# A nanobody against a peptidase C39-like protein

The starting design is a 113-residue nanobody that lies across helices, strands and loops of its target, a peptidase C39-like domain-containing protein from Bacilli. Every structure and binding outcome described here comes from computer prediction, not from measurement.

Target sequence: MRVLLNVNGRSQYSSDIRPEYQNSACGPTTAHVILNYLCEDETIRTKDVNELYKFLGGTKIGLFKWRMIRNLRRLLGEDWCIEECTLTQAIEQLRLGNPVAMKFDVYFTGQFLKNYTPLYKYHWVPLIGYEIKDNELYLTIHDNGGRNRDSQIRTFKYDDNRKILSFVKIEKEKH

Starting nanobody: EVQLVESGGGVVQPGGSLRLSCVASRISVRGRRFAWYRQTPGNQRDWLATITRFGQLLYADSVKGRFTVSRDNAKNTVYLQMNSLRPEDTALYYCRDVWGDYWGQGTLVTVSS

The predicted pose of the binder on its target:
């Protein structure tokens, strides 16, 4: 079973993003990528990453999940469902053509296991796909770029990272 | 207001083909996410296929290679082409406008010899 959405990624280190934001802009960049994907033909928002950094309440140490949720609700209004969701719900979103905001966070989850080597210790990314292969779940993301490079698509084993992952769905509800 | 009307269901022998139609009113199918589901008695609806805003096609493994979703903007219609039908494909088939969460009434497909 494989789903991969054609989402255009974006580097959080892009030259149009304020230098003072770049190292902590993964949350706002994730929101920007997802909203642009969901709303491309409908014209409505979109604030650039700098505007989203401010509006979502970004900080030098990152964007807290509760701020992402609260401030996206304020930005998008009552027609939108913005909430933390399970892995199963995130997979359902992908099946319906919705990318999902996904967070790696060893600090909030308290993971100190010696044999635990997640892909990131702290990072927000757009989740854009999944694959089940040999009874293993793989997740596919845009990584939001790096020093001197654009965003690239990465695939990783869910089980290697599951202890520190959380998911926020972003979808418009029926009026 | 918004209405989705499925049609094209019927009785077909195993290995046969059917094309389901989902005609939309009060919304355009152009650039919208539509999905097909099916349901058997006593079970939850199963996701089968999605056509995304940009025309990307996504399929459940159970139908991949046999079913094809498409849209015709001029007729404001989304299709599900079903080939190589099997008895386990017998179900009530629904289309859904994903963004608005509008559902059709369903059209019955029976695969039996």
């Amino acid at each position: 079973m494989r789903v991969l959405l054609n989402v255009n990624g974006r580097s959080q280190y892009s030259s149009d993003i304020r230098p003072e934001y770049q190292n902590s802009a993964c949350g706002p960049t994730t929101a920007h990528v997802i909203l642009n994907y969901l709303c491309e033909d409908e014209t409505i928002r979109t604030k650039d990453v700098n505007e989203l950094y401010k509006f979502l309440g970004g900080t030098k140490i990152g964007l807290f999940k509760w701020r992402m949720i609260r401030n996206l609700r304020r930005l998008l209004g009552e027609d939108w469902c913005i909430e933390e969701c399970t892995l199963t719900q995130a997979i359902e979103q992908l099946r319906l053509g919705n990318p999902v905001a996904m967070k790696f966070d060893v600090y909030f989850t308290g993971q100190f296991l010696k044999n635990y080597t997640p892909l990131y210790k702290y990072h927000w990314v757009p989740l854009i796909g999944y694959e089940i292969k040999d009874n293993e779940l793989y997740l596919t993301i845009h990584d939001n770029g790096g020093r001197n490079r654009d965003s690239q698509i990465r695939t990783f084993k869910y089980d290697d990272n599951r202890k520190i992952l959380s998911f926020v769905k972003i979808e418009k509800e029926k009026h | 207001e918004v209405q989705l009307v499925e049609s094209g269901g019927g009785v077909v022998q195993p290995g046969g083909s059917l094309r389901l139609s989902c005609v939309a009113s009060r919304i355009s199918v152009r650039g919208r996410r539509f999905a097909w589901y099916r349901q058997t008695p006593g079970n939850q609806r199963d996701w089968l296929a999605t056509i995304t805003r940009f025309g990307q096609l996504l399929y459940a493994d159970s139908v991949k290679g046999r079913f094809t979703v498409s849209r015709d903007n001029a007729k404001n219609t989304v299709y599900l082409q079903m080939n190589s039908l099997r008895p386990e494909d017998t179900a009530l088939y629904y289309c859904r406008d994903v963004w608005g969460d509008y559902w059709g009434q369903g059209t019955l497909v029976t695969v039996s010899s």

Residues are numbered sequentially along each chain, not by an antibody scheme. Of the nanobody's three binding loops, CDR1 reaches target Gly97 and Asn98 through Arg33. CDR2 spans target residues 3–6, 37–41 and 95–96, while CDR3 meets target Trp80, Leu96, Lys172 and Lys174. Framework residues Trp47 and Asp61 touch target Met1.

All swaps are in the nanobody. Each variant is built on, and compared with, the baseline: the best design up to that point.

## CDR2 and the loops around it

Q: What does p.Gly55Asp + p.Gly100Ser do? Gly55 in CDR2 has no lasting target contact, and Gly100 in CDR3 grazes target Lys174.

A: The pair is predicted to improve binding and becomes the baseline. Asp55 stays clear of the target, Ser100 only grazes the lysine, and nanobody Tyr102 loses its contact there. Contacts do not explain the gain, though replacing flexible glycines may steady the loops.

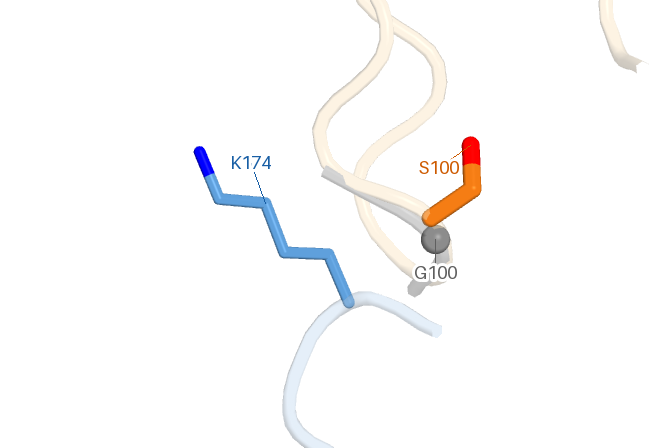
The p.Gly100Ser swap beside target Lys174, with the old side chain gray, the new one orange and target residues blue. In every panel, a dashed line is a polar contact in that particular model; a bond that most other predictions lack is treated as absent in the text.

Q: How does p.Ala35Met + p.Arg53Ser fare? Ala35 in CDR1 brushes target Leu96. Arg53 in CDR2 hydrogen-bonds to the backbone of target Cys39 and rests against Glu40.

A: Predicted affinity falls sharply, and the variant is dropped. It cannot be placed reliably on the target. Serine is probably too short to replace arginine, and methionine may crowd its site, but their effects cannot be separated.

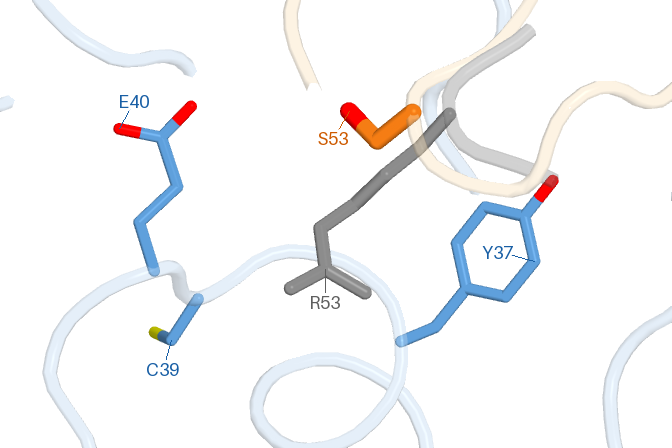
The p.Arg53Ser swap with target Tyr37, Cys39 and Glu40.

Q: What about p.Arg33Leu + p.Phe54Leu? Arg33 lies against target Gly97 and hydrogen-bonds to Asn98 and the Leu96 backbone. Phe54 in CDR2 leans on target Tyr37.

A: This pair is predicted to impair binding severely, so the baseline stays. The binding pose is uncertain. Leucine offers neither side-chain hydrogen bonds nor an aromatic face, and either loss could matter.

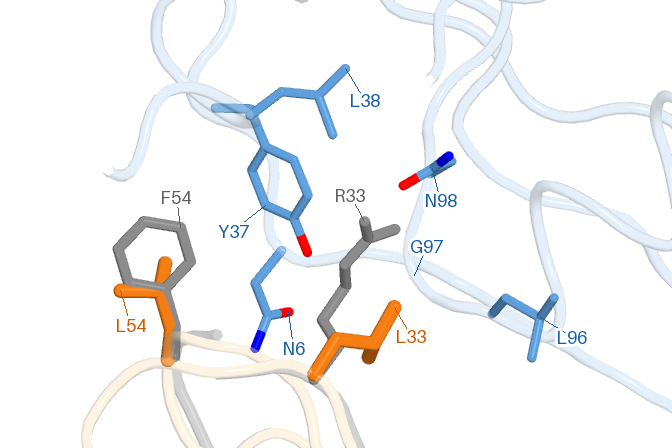
The p.Arg33Leu + p.Phe54Leu variant overlaid on the baseline pose, with target Tyr37, Leu96, Gly97 and Asn98.

Q: What follows from p.Leu58Pro + p.Ser100Thr? Leu58 in CDR2 sits against target Val3, and Ser100 skims target Lys174.

A: A steep fall in predicted affinity rules the pair out. Both new residues keep the old contacts, which leaves the loss unexplained. Proline restricts the backbone and lacks an amide hydrogen, so it may distort CDR2, although threonine could contribute.

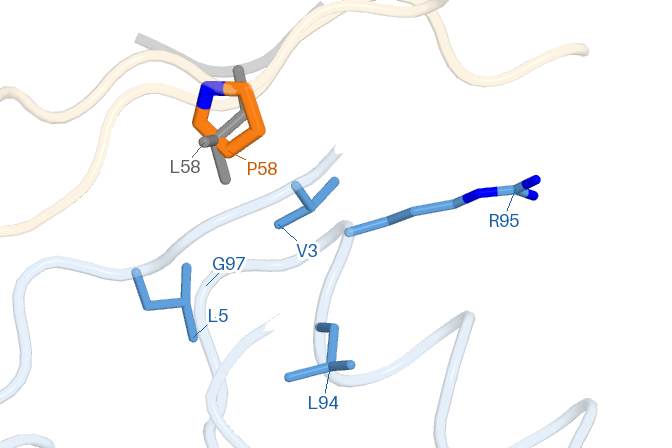
The p.Leu58Pro swap with target Val3, Leu5 and Arg95.

Q: What happens with p.Arg53Gly alone, at the residue that meets target Glu40 and the Cys39 backbone?

A: The swap is predicted to impair binding greatly and is discarded. Gly53 makes no sustained contact with the target. Arginine's reach and positive charge probably suit this acidic loop, which would also fit the serine result.

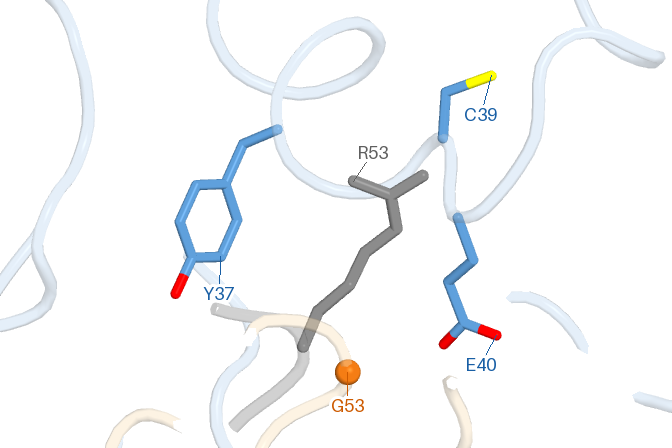
The p.Arg53Gly swap with target Tyr37, Cys39 and Glu40.

## CDR1 beside target Glu40 and residues 96–98

Q: How does p.Gly31Ile + p.Arg33Leu compare? Gly31 brushes target Glu40, while Arg33 engages target Leu96, Gly97 and Asn98.

A: Predicted affinity falls a long way, and the baseline holds. No dependable pose emerges. Both variants containing Leu33 fare badly, suggesting that this position needs a polar group, but each carries another swap that could be responsible.

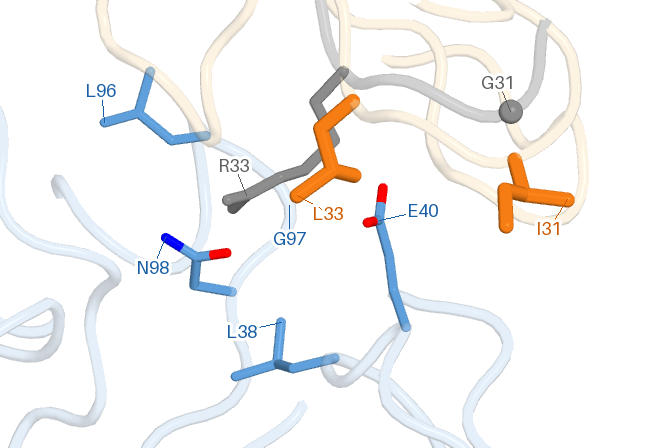
The p.Gly31Ile + p.Arg33Leu swaps with target Glu40, Leu96, Gly97 and Asn98.

Q: What does p.Gly31Asn make of the glycine's faint contact with target Glu40?

A: Predicted affinity is essentially unchanged, and Gly31 stays. Asn31 is just as peripheral. Nanobody Arg53 gains a salt bridge to target Glu40, but with no evident benefit.

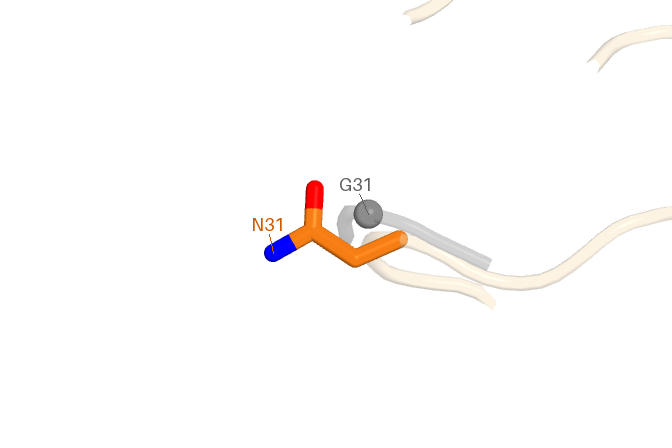
The p.Gly31Asn swap, with no target residue near enough to be drawn.

Q: What does p.Arg33Asn do, given arginine's contact with target Gly97 and its hydrogen bonds to Leu96 and Asn98?

A: Predicted affinity rises, making this the baseline. Asn33 keeps only the hydrogen bond to the target's Leu96 backbone, so added contact is not the reason. A compact polar side chain may fit more easily than a long, charged one.

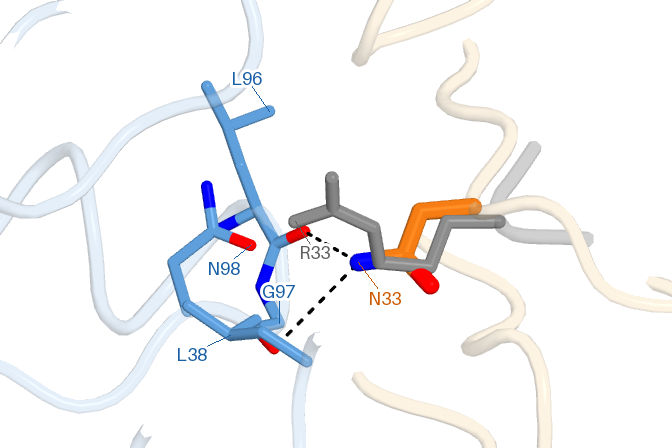
The p.Arg33Asn swap with target Leu38, Leu96, Gly97 and Asn98.

Q: And p.Gly31Ser, where the glycine still just reaches target Glu40?

A: Predicted affinity holds level, so the swap is not kept. Ser31 only brushes the same glutamate. This edge position seems to accept small polar residues without gaining from them.

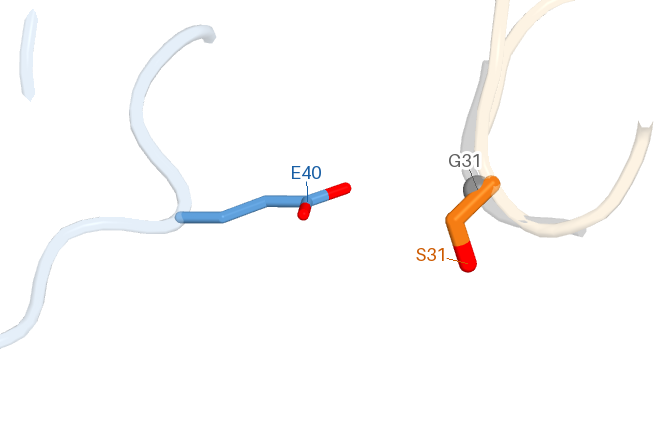
The p.Gly31Ser swap beside target Glu40.

## CDR3 and CDR1 along the target's tail and loops

Q: What comes of p.Ser100Leu + p.Asp101Asn in CDR3? Ser100 grazes target Lys174, and Asp101 now has no regular target partner.

A: The pair leaves predicted affinity about where it was and is set aside. Leu100 makes fuller contact with the lysine, while Asn101 stays free. Touching a flexible residue near the target's chain end may be worth little.

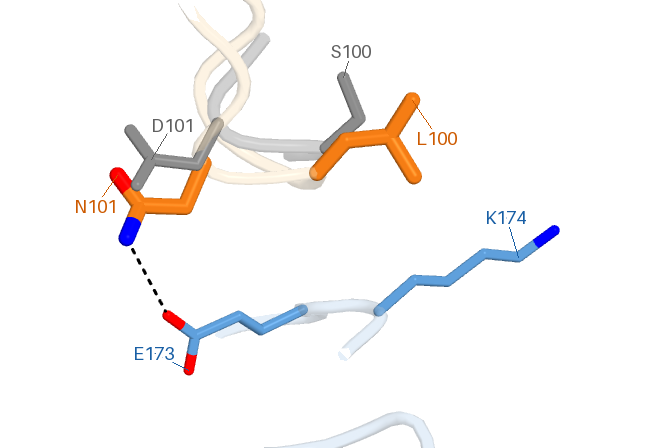
The p.Ser100Leu + p.Asp101Asn swaps with target Glu173 and Lys174.

Q: How about p.Asn33His + p.Asp101Asn? Asn33 hydrogen-bonds to the backbone of target Leu96, while Asp101 remains unengaged.

A: This combination is predicted to improve binding, and both swaps enter the baseline. His33 lies against target Gly97 and hydrogen-bonds to its backbone and to Asn98. Asn101 has no lasting contact. Histidine's compact, polar ring is a plausible cause, though removing the aspartate's charge may also help.

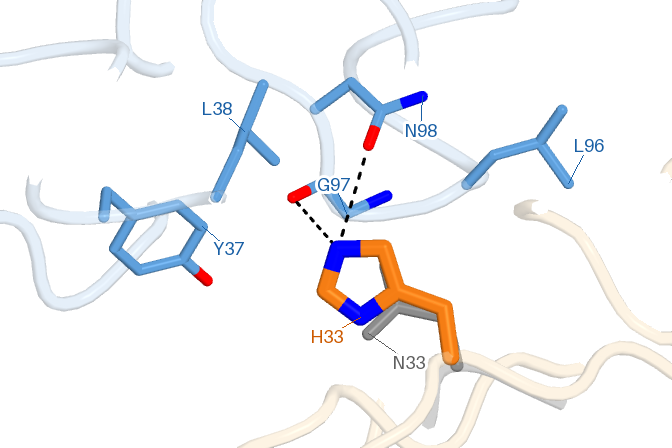
The p.Asn33His swap with target Leu96, Gly97 and Asn98.

Q: What is the effect of p.Arg30Lys + p.His33Arg in CDR1? Arg30 has no consistent target contact, and His33 holds target Gly97 and Asn98.

A: Predicted affinity falls, so neither swap is retained. Lys30 stays clear, and Arg33 keeps the bond to target Asn98 but loses Gly97. Elsewhere, nanobody Trp99 gains contact with target Trp80, and nanobody Gln56 no longer nestles against target Asn6. A poorer fit at position 33 may be shifting the interface.

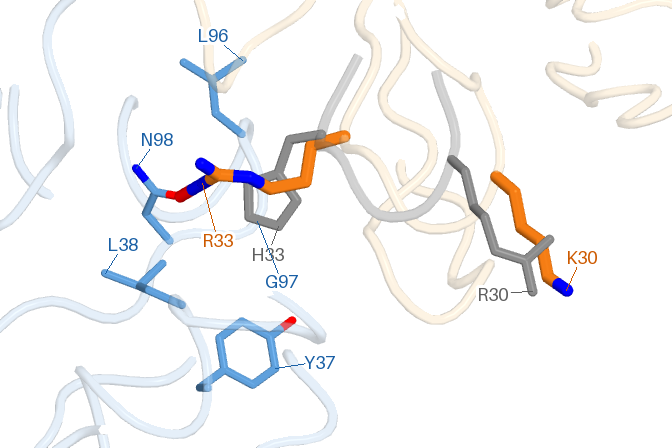
The p.Arg30Lys + p.His33Arg variant near target Leu96, Gly97 and Asn98.

Q: What does p.Tyr102Phe change? This CDR3 tyrosine skims target His175.

A: Predicted affinity scarcely moves, and Tyr102 stays. Phe102 has no persistent target contact, suggesting that the hydroxyl and its light touch contribute little.

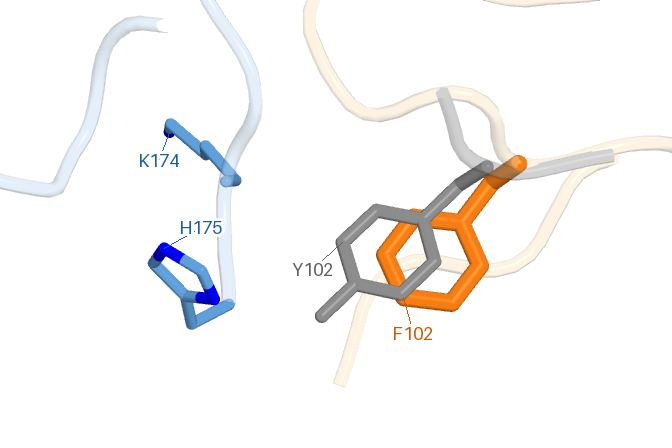
The p.Tyr102Phe swap with target Lys174 and His175.

Q: What does p.His33Arg do by itself, replacing the ring that meets target Gly97 and Asn98?

A: It is predicted to impair binding, so His33 remains. Arg33 hydrogen-bonds to target Asn98 and the Leu96 backbone but again misses Gly97. Nanobody Arg53 also trades its contact with target Glu40 for a bond to the Leu38 backbone. This variant isolates the preference for histidine over arginine, probably a matter of fit, since both form hydrogen bonds.

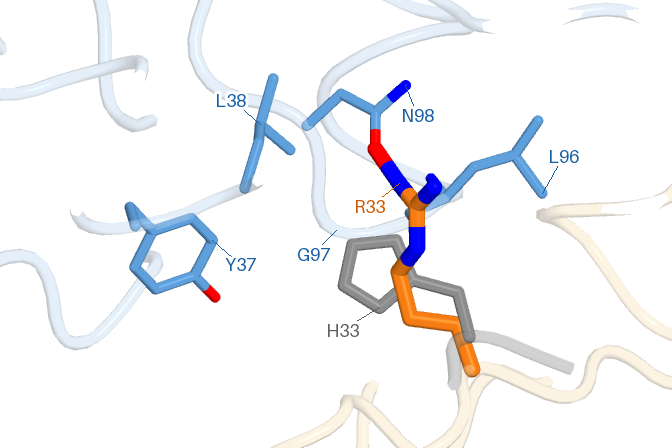
The p.His33Arg swap with target Leu96, Gly97 and Asn98.

## Around target Leu96, Glu40 and Lys172

Q: How does p.Arg96Phe + p.Tyr102Ser fare in CDR3? Nanobody Arg96 brushes target Leu96, and Tyr102 brushes target His175.

A: No clear change in affinity is predicted, and the baseline stands. Phe96 settles against the target leucine, while Ser102 loses touch. Either both swaps matter little or their effects cancel.

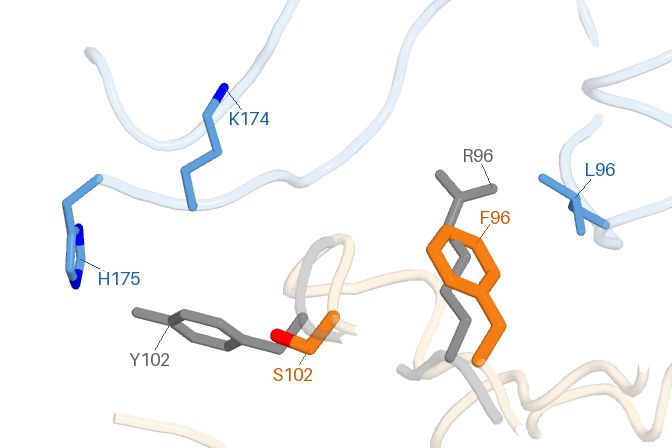
The p.Arg96Phe + p.Tyr102Ser swaps with target Leu96, Lys174 and His175.

Q: What about p.Trp99Phe? This CDR3 tryptophan rests against target Leu38 and Lys172, and its backbone hydrogen-bonds to that of target Glu173.

A: Predicted affinity rises, and Phe99 joins the baseline. It keeps target Leu38 and Lys172 and adds Glu40, although the backbone bond disappears. Nanobody Trp47 also picks up contact with target Met1. The smaller ring may seat better while preserving a nonpolar surface.

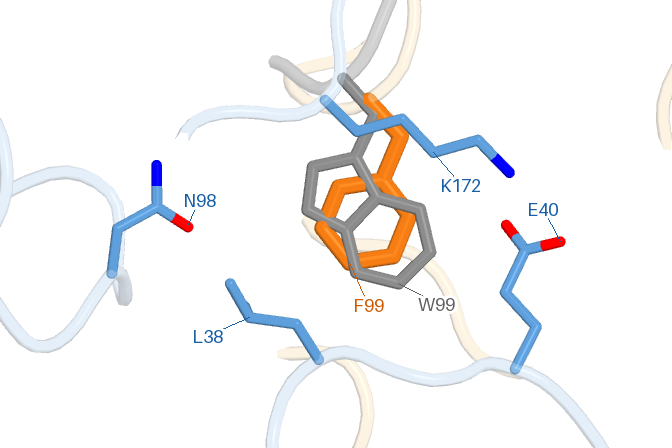
The p.Trp99Phe swap with target Leu38, Glu40 and Lys172.

Q: What does p.Arg32Phe do in CDR1? Arg32 forms a salt bridge with target Glu40 but also lies near the like-charged target Lys172.

A: The swap is predicted to impair binding heavily and is rejected. Phe32 touches target His175 instead, and nanobody Arg53 gains a bond to the target's Leu38 backbone. The lost salt bridge probably outweighs these contacts and any relief from repulsion.

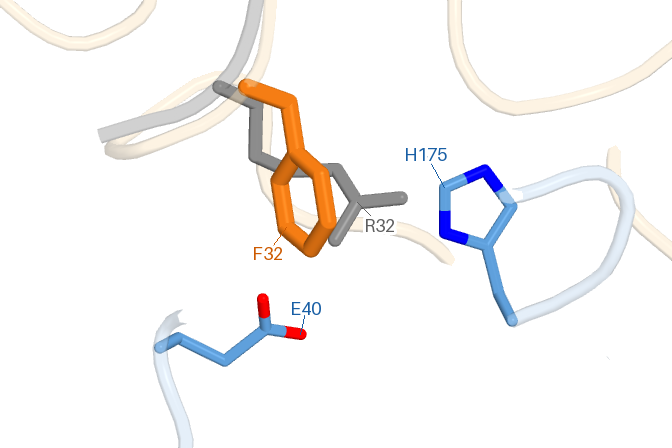
The p.Arg32Phe swap with target Glu40 and His175.

## The whole interface

The best design carries p.Arg33His + p.Gly55Asp + p.Trp99Phe + p.Gly100Ser + p.Asp101Asn. Its predicted affinity is far above that of the starting design, and its interface is modelled with confidence.

Final nanobody: EVQLVESGGGVVQPGGSLRLSCVASRISVRGRHFAWYRQTPGNQRDWLATITRFDQLLYADSVKGRFTVSRDNAKNTVYLQMNSLRPEDTALYYCRDVFSNYWGQGTLVTVSS

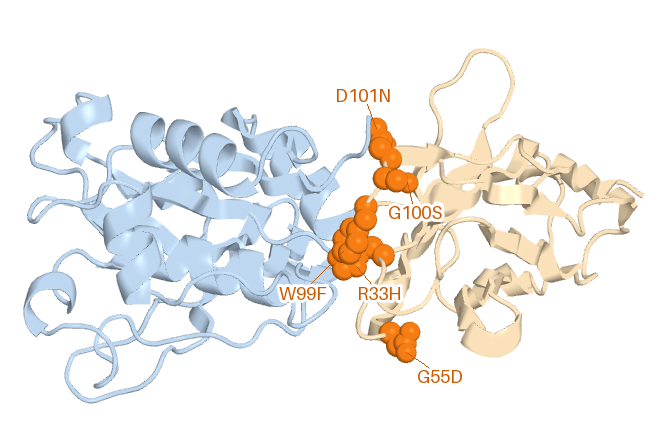
The final complex, with the target pale blue, the nanobody pale orange and side chains that differ from the start as orange spheres.

## What this target wants

The predictions favor arginines at nanobody positions 32 and 53. In the final model, Arg32 pairs with target Glu40, while Arg53 meets target Leu38 and the Tyr37 backbone. At nanobody position 33, they favor a compact hydrogen-bonding side chain facing target residues 96–98, with histidine and asparagine each outperforming arginine. At position 99, phenylalanine is preferred to tryptophan.

Other modelled contacts complete the interface, though none is tested alone. Nanobody Tyr37, Thr50 and Val98 surround target Leu96, and nanobody Phe54 meets target Tyr37. Nanobody Trp47, Gln56, Leu58 and Asp61 cover the target's N-terminal stretch, and nanobody Arg96 forms a salt bridge with target Glu171. Asp55, Ser100 and Asn101 enter the nanobody only in paired swaps, so their individual value is unknown.

The predictions argue against stripping the side chain from nanobody position 53 or putting phenylalanine at 32. Leucine at 33 and proline at 58 are also suspect, on the weaker evidence of paired swaps. Small polar residues at 31 and the changes tried at 102 offer no clear predicted gain.